Changes to a helical minibinder against a Bacteroidales sigma-70 factor

A phenylalanine projected from a helix of the target, an RNA polymerase sigma-70 factor from Bacteroidales, into a cluster of binder side chains. The binder, 94 residues in two helices, also ran past a polar loop and onto a largely hydrophobic surface further along the target's chain. All structures here were modelled, and every statement about binding is a prediction drawn from those models, not a measurement.

Target: MERVQDNKQSSLVFEQLFKQHYRTLCFHAMSLVNDLDASKDIVHDVFLSLWYHRASIDFTRPIFPYLFSLTRNRALNYLEHKKIQNNHVRQHLADDPTYTLSDDSAREELLERILARIELLPERCSQVMKLSFIECKKYKEIAEELNISVNTVKTHITTGLKTLRDEFPASLLLLLFSHPHRRFD

Starting binder: KKKKKKKKKKRKHRLILLVFEPIAEDIKKQLKNLIEMLEFILEESKEAGDDEEDKESVEAYRKAFDKQAKKFFALVSLALKQMVKFLKEIKEDE

Folding the sequences together gives this model.
Amino acid sequence: MERVQDNKQSSLVFEQLFKQHYRTLCFHAMSLVNDLDASKDIVHDVFLSLWYHRASIDFTRPIFPYLFSLTRNRALNYLEHKKIQNNHVRQHLADDPTYTLSDDSAREELLERILARIELLPERCSQVMKLSFIECKKYKEIAEELNISVNTVKTHITTGLKTLRDEFPASLLLLLFSHPHRRFD
Amino acid sequence: KKKKKKKKKKRKHRLILLVFEPIAEDIKKQLKNLIEMLEFILEESKEAGDDEEDKESVEAYRKAFDKQAKKFFALVSLALKQMVKFLKEIKEDE
Repeated sequence: MERVQDNKQSSLVFEQLFKQHYRTLCFHAMSLVNDLDASKDIVHDVFLSLWYHRASIDFTRPIFPYLFSLTRNRALNYLEHKKIQNNHVRQHLADDPTYTLSDDSAREELLERILARIELLPERCSQVMKLSFIECKKYKEIAEELNISVNTVKTHITTGLKTLRDEFPASLLLLLFSHPHRRFD
Repeated sequence: KKKKKKKKKKRKHRLILLVFEPIAEDIKKQLKNLIEMLEFILEESKEAGDDEEDKESVEAYRKAFDKQAKKFFALVSLALKQMVKFLKEIKEDE
């Protein structure tokens, strides 16, 4: 009887905490991860963890700082999992690649990482990618220079971009189009 | 002649989609996120009234929104700039 009352009471408190804090925690997750669906998943996981560990939690203390900390930690872990780390690139876990694009110094470092990865593509693909994005040559010019068809040039570009897309966030690939040694030079 | 031009135009459009489709998906995700953040702020602002603690919370939420909105507009601006340049290159290839 006491256990039935305690379990029912615990369930009611949990439901009230969820209704009270869910939207605010989602907002904080959204401000960190820039992904509504991921934000909801993060907050749902926080409340699942709260429920499974409810016996070890002191509900006489304010619960929001604890829930906020769990939400923030899970959001930072989500961002770390999504980041692609090559070599010794030093990145803060909460940094947004789009925000990094507005910083000239960090943008140049990230661009160098992308260009270095292009060098590791198969030889012909790497050549086509460099001629297109570094030297800013048109596909016809590349085809003539390398004595290959324009369709082959397009295939190498497509393959190279797919490879980079698998390893870099799409927002970072925009640096490739804004490289300072582009055709305007 | 018309079939060759239509085929060449179709290939250029496919290449544009391949290059920019993941970027468009990122833009869509960030826009959905911003809309939900804005709706939250608007609802909290209606509920705040004259309570100074609630007003401070709403202002903190607005600052977080502004930070994310800056990132979003930087992404969109860069993507649009590059898309226009890319479309000009396709036009010049005839």

Each mutant was made from the best binder so far, called the parent sequence, and compared with it.

With Q68K and F86H, computed binding went down. On the binder's second helix, Q68 had hydrogen-bonded to target N34 and the backbone of S31, while F86 only grazed target Y139. The mutant could not be placed reliably. Lysine cannot accept hydrogen bonds as an amide does, which may have mattered, but the changes were not tested separately.

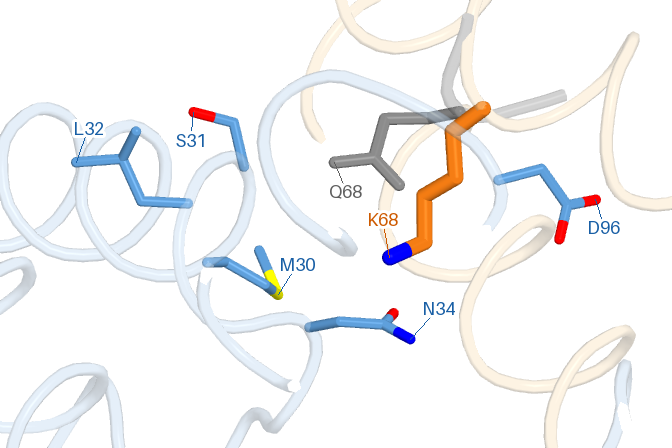
Q68K near target M30, S31, N34 and D96, with the old side chain gray, the new one orange and target residues blue. These views use one predicted model apiece and draw its polar contacts as dashes; the text goes by what most predictions agree on, which may be fewer bonds.

E39Q with A79G left computed binding about level. Binder E39 had just reached target R23, and glutamine made no lasting contact. Glycine at 79 brushed target L174, as alanine had. Both positions seemed peripheral, and the parent sequence was retained.

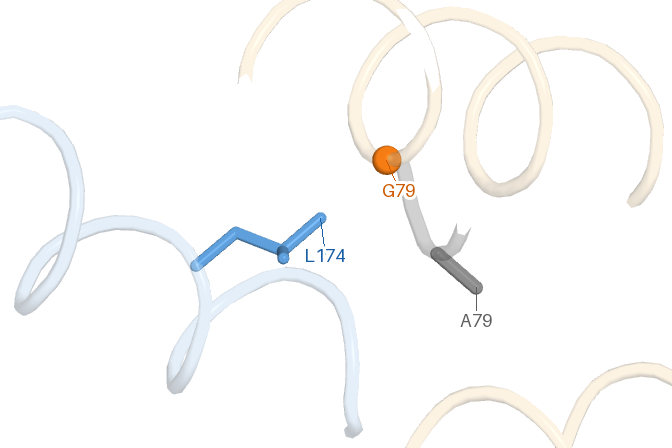
A79G beside target L174.

E44A and Y61L sent computed binding sharply down. Binder E44 had scarcely met target R23, but Y61, on the second helix, had rested against the projecting phenylalanine, target F27. No dependable pose emerged. Losing an aromatic partner for that ring was the likelier cause, though E44A could not be excluded.

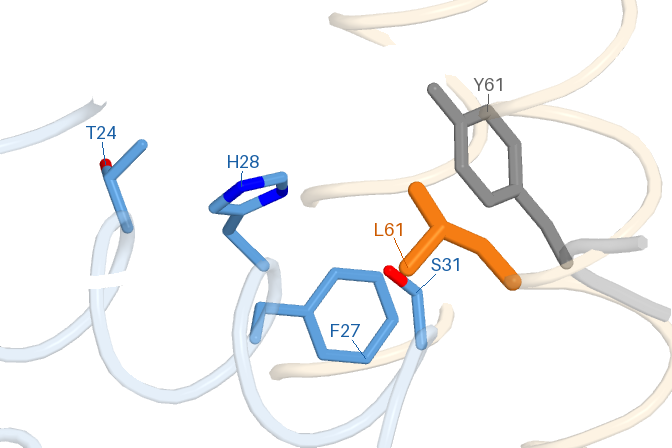
Y61L with target T24, F27, H28 and S31.

E92Q made little difference to computed binding and was not kept. Near the binder's C-terminus, the neutral amide gave up a salt bridge to target K138, and elsewhere binder L18 lost touch with target T158. Neither contact appeared to contribute much.

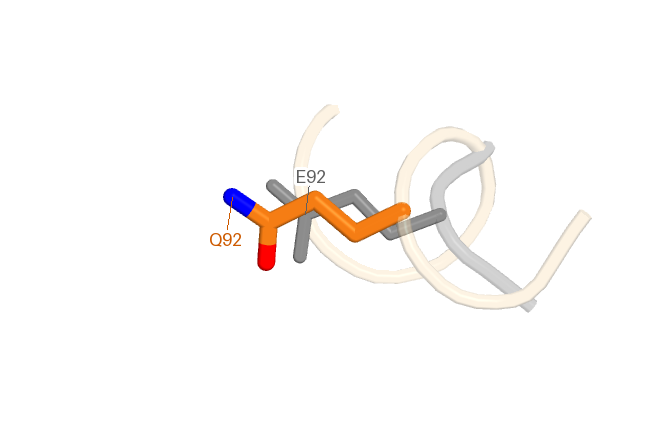
E92Q, with the old binder laid onto the new pose and no target residue near enough to draw.

For E44L with K71T, computed binding went far down. Binder K71 had lain along target D96, T98 and Y99, pairing its charge with D96. Threonine is short and uncharged, and the mutant had no well-defined pose. However, this mutant and the earlier E44A mutant both lacked E44, so that glutamate may have mattered more than its faint contact suggested.

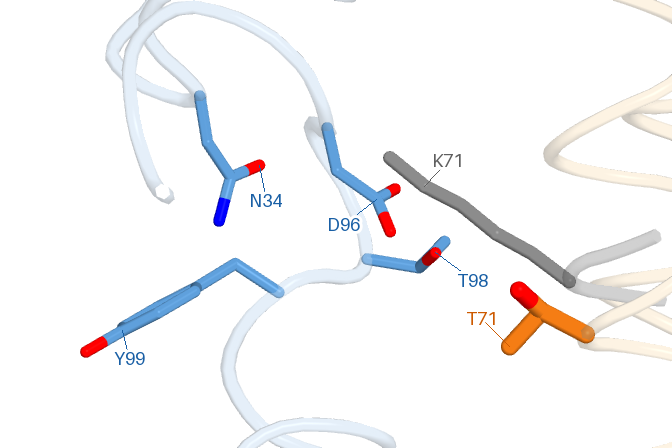
K71T near target D96, T98 and Y99.

Y61D and Q82M together brought computed binding down steeply. Binder Y61 and Q82 had leaned on target F27 and F177 respectively, and the mutant's placement was uncertain. A small, charged aspartate is poorly suited to covering a phenyl ring. As with Y61L, the result fitted a need for tyrosine without isolating it.

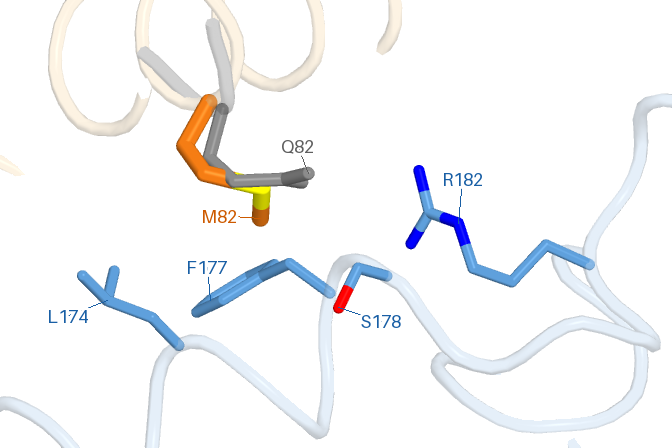
Q82M near target L174 and F177, with the mutant laid onto the earlier design's pose.

Computed binding went down a long way with I41L and A74V. Binder I41 had also contacted target F27, while A74 had only skimmed target T98. Without a trustworthy pose, the contacts could not explain the drop. Shifted branching beside the ring and a β-branched valine in the second helix were both possible causes.

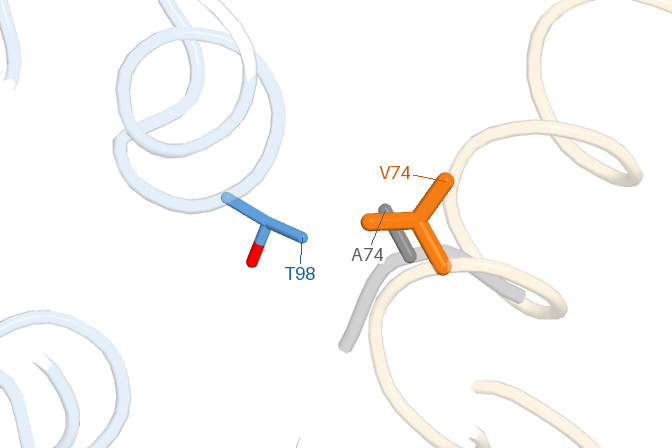
A74V beside target T98, with the mutant laid onto the earlier design's pose.

F40L alone drove computed binding far down. From the binder's first helix, F40 had spanned target R23, T24 and F27, and the leucine mutant found no convincing pose. Leucine is hydrophobic too, so the position seemed to need the ring's breadth and flat face.

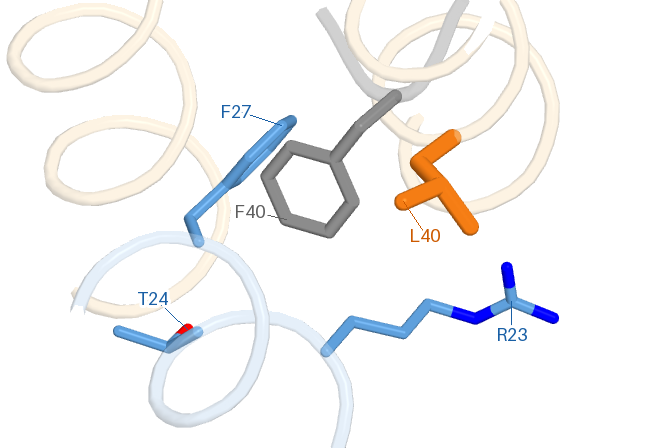
F40L against target R23, T24 and F27.

With V19I and P22V, computed binding went up by a large margin, and this mutant became the parent sequence. Both changes lay in the binder's first helix. V19 had met only target F177, whereas isoleucine also reached L111, L173 and L176. P22 had rested on target R165, and valine added L164 and L173.

The pose shifted, bringing binder R14 to target C136, binder I16 to target F177, and binder L18 from target T158 to F133. Fuller coverage of the hydrophobic surface probably helped, and removing proline may have regularized the helix. The credit belonged to the pair.

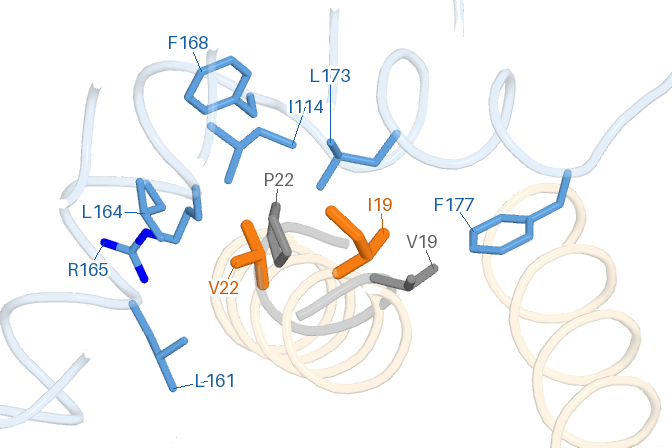
V19I and P22V near target L164, R165, L173 and F177, with the old binder laid onto the new pose.

After L78I, computed binding stayed much the same. This second-helix position kept its contact with target L174 and added P97. Either aliphatic shape apparently served, and the parent sequence kept leucine.

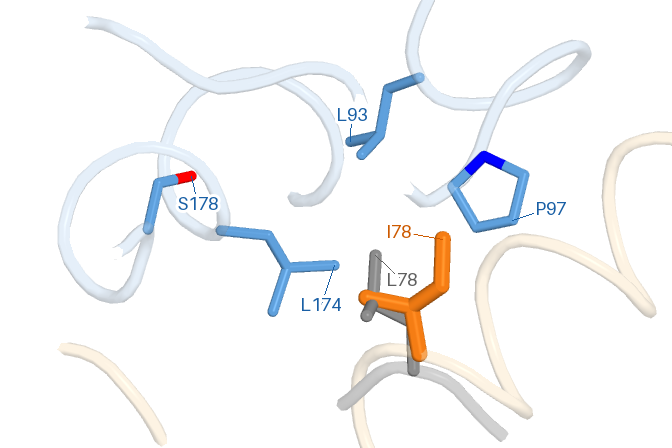
L78I near target P97 and L174.

M37L combined with L75R took computed binding sharply down. Binder M37 had fitted against target F27, M30 and S31, and binder L75 against target A170, S171 and L174. The model could not settle on a pose. A branched side chain in place of flexible methionine, or a charge on a mostly nonpolar patch, could each have been responsible.

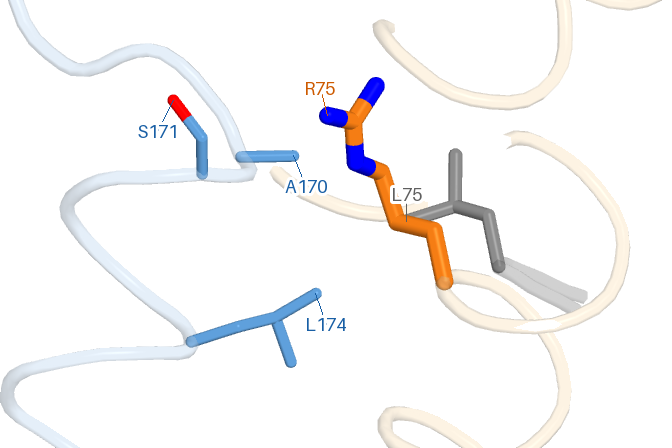
L75R beside target A170, S171 and L174.

L18M with E36W produced no clear change in computed binding, and neither was adopted. Binder M18 kept target F133 and added I118. Tryptophan at binder 36 kept target L36 but exchanged M30 for C26 and F27. Elsewhere, binder E25 lost its salt bridge to target R165 and binder Q30 its hydrogen bond to target N34, while binder K29 was no longer near the like charge of target K82. Gains and losses may have cancelled.

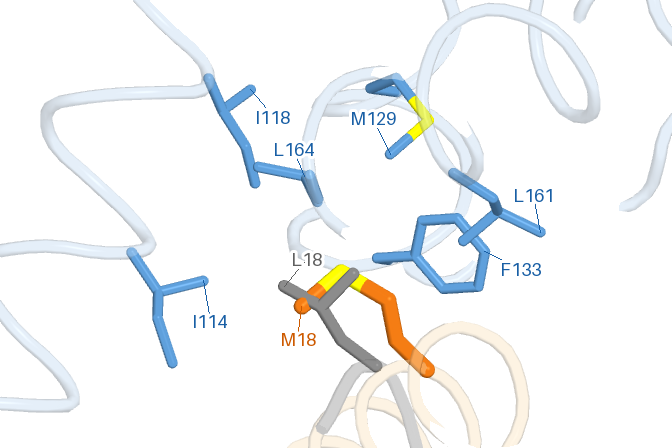
L18M among target I118, F133, L161 and L164.

Under N33R, computed binding went down heavily. At the polar loop, binder N33 had hydrogen-bonded to target N34 and to the backbone of M30, D35 and L36. Arginine held no persistent contact, and the pose moved. Binder K10 reached target C136, but the salt bridges from binder K29 to target D35 and binder E25 to target R165 broke. Arginine was probably too long to stand in for the compact amide, despite the acidic residues nearby.

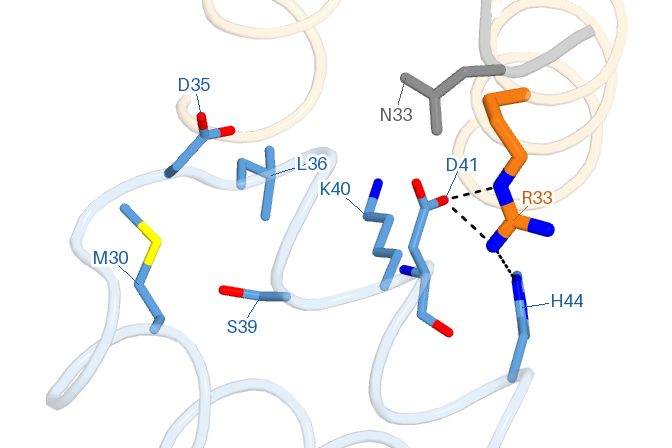
N33R near target M30, D35, L36 and S39.

N33L paired with F40L also sent computed binding far down. Leucine at binder 33 still touched target M30 and N34 but made none of asparagine's hydrogen bonds. Leucine at binder 40 kept target R23 and F27 but lost T24. Polar links from binder E25, Q30 and K32 disappeared too. Since F40L had been damaging alone in the earlier parent sequence, the cost of N33L remained uncertain.

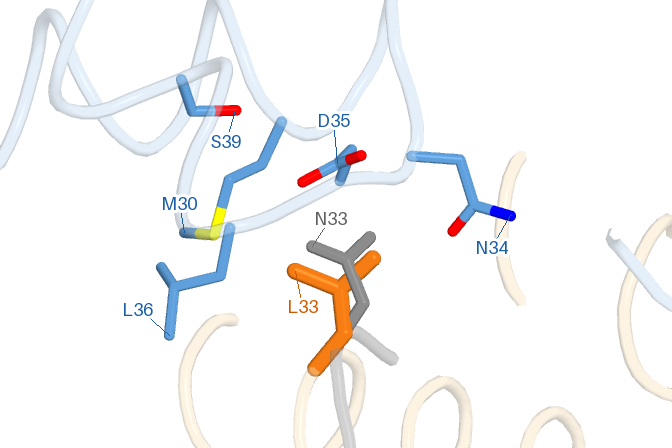
N33L near target M30, N34, D35 and L36.

A64M moved computed binding neither clearly up nor down. On the binder's second helix, alanine had touched target F27, and methionine extended to S31 as well. There seemed to be room but no reward for the bulk, so alanine stayed.

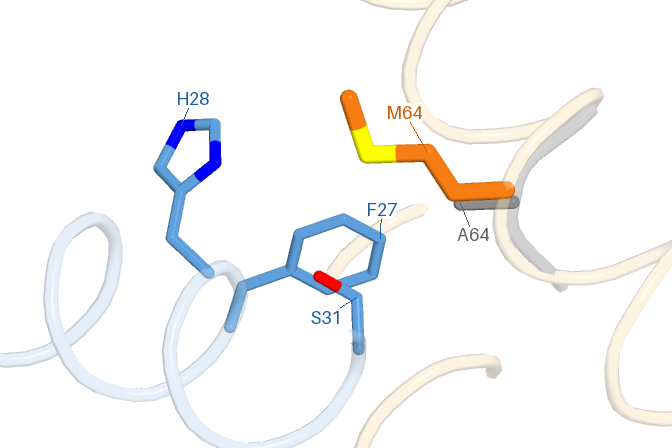
A64M with target F27, H28 and S31.

Computed binding went down with M37A. The binder's methionine had covered target F27, M30 and S31, whereas alanine merely brushed target L36. Binder Q30 also left target N34, and binder N33 lost its hydrogen bond to the backbone of target M30. Methionine thus appeared both to fill space and to support the neighbouring polar contacts.

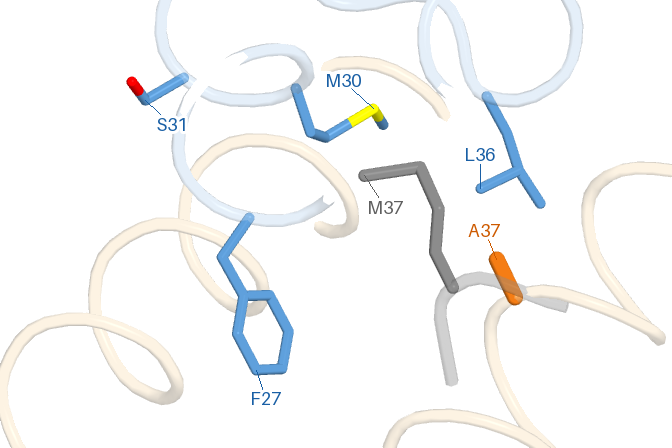
M37A with target F27, M30, S31 and L36.

With E21M, computed binding went up, and the change was carried forward. This first-helix position lay against target F133 and L161 both before and after. Binder K10 gained target C136, and binder E25 lost its salt bridge to target R165. With the partners at 21 unchanged, the likely benefit was a nonpolar side chain replacing a carboxylate against hydrophobic residues.

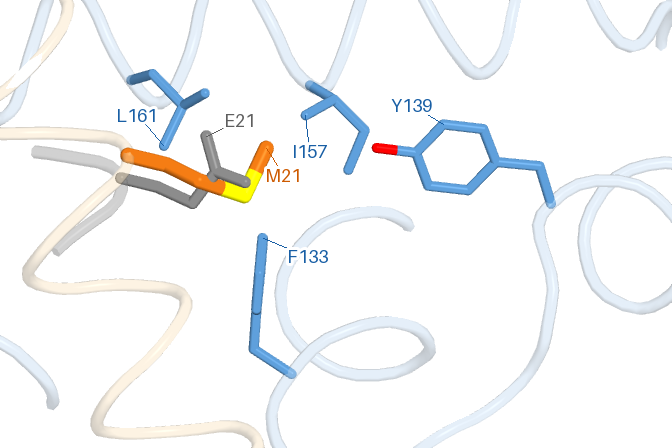
E21M near target F133, Y139, I157 and L161.

The best design overall carried V19I, P22V and E21M. Its computed binding was far above that of the starting binder, and its interface was predicted with confidence.

Final binder: KKKKKKKKKKRKHRLILLIFMVIAEDIKKQLKNLIEMLEFILEESKEAGDDEEDKESVEAYRKAFDKQAKKFFALVSLALKQMVKFLKEIKEDE

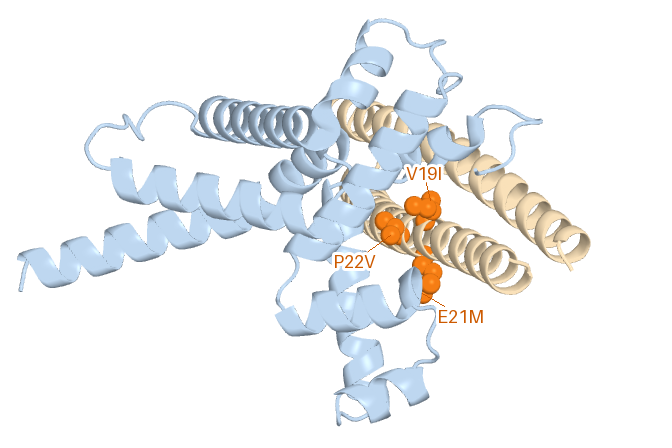
The final complex, with the target pale blue, the binder pale orange and the side chains that differ from the start as orange spheres.

Around target F27, the predictions favored an aromatic ring at binder 40 and a long, nonpolar methionine at 37. Keeping binder Y61 and I41 looked prudent, although each was changed only alongside another residue. At the loop containing target N34 and D35, they favored binder N33, a short amide able to hydrogen-bond to the backbone, with the binder's Q68 nearby probably worth preserving.

On the hydrophobic surface formed by target F133, L161, L164, L173 and F177, the predictions favored nonpolar binder side chains: isoleucine at 19 together with valine at 22, and methionine at 21. Extra bulk at binder 64 brought no predicted gain, and the salt bridge from binder E92 was dispensable. They argued against shrinking binder F40 or M37, putting arginine at 33 or leaving a carboxylate at 21, and less certainly against placing a charge at 61 or 75 or disturbing E44 and K71.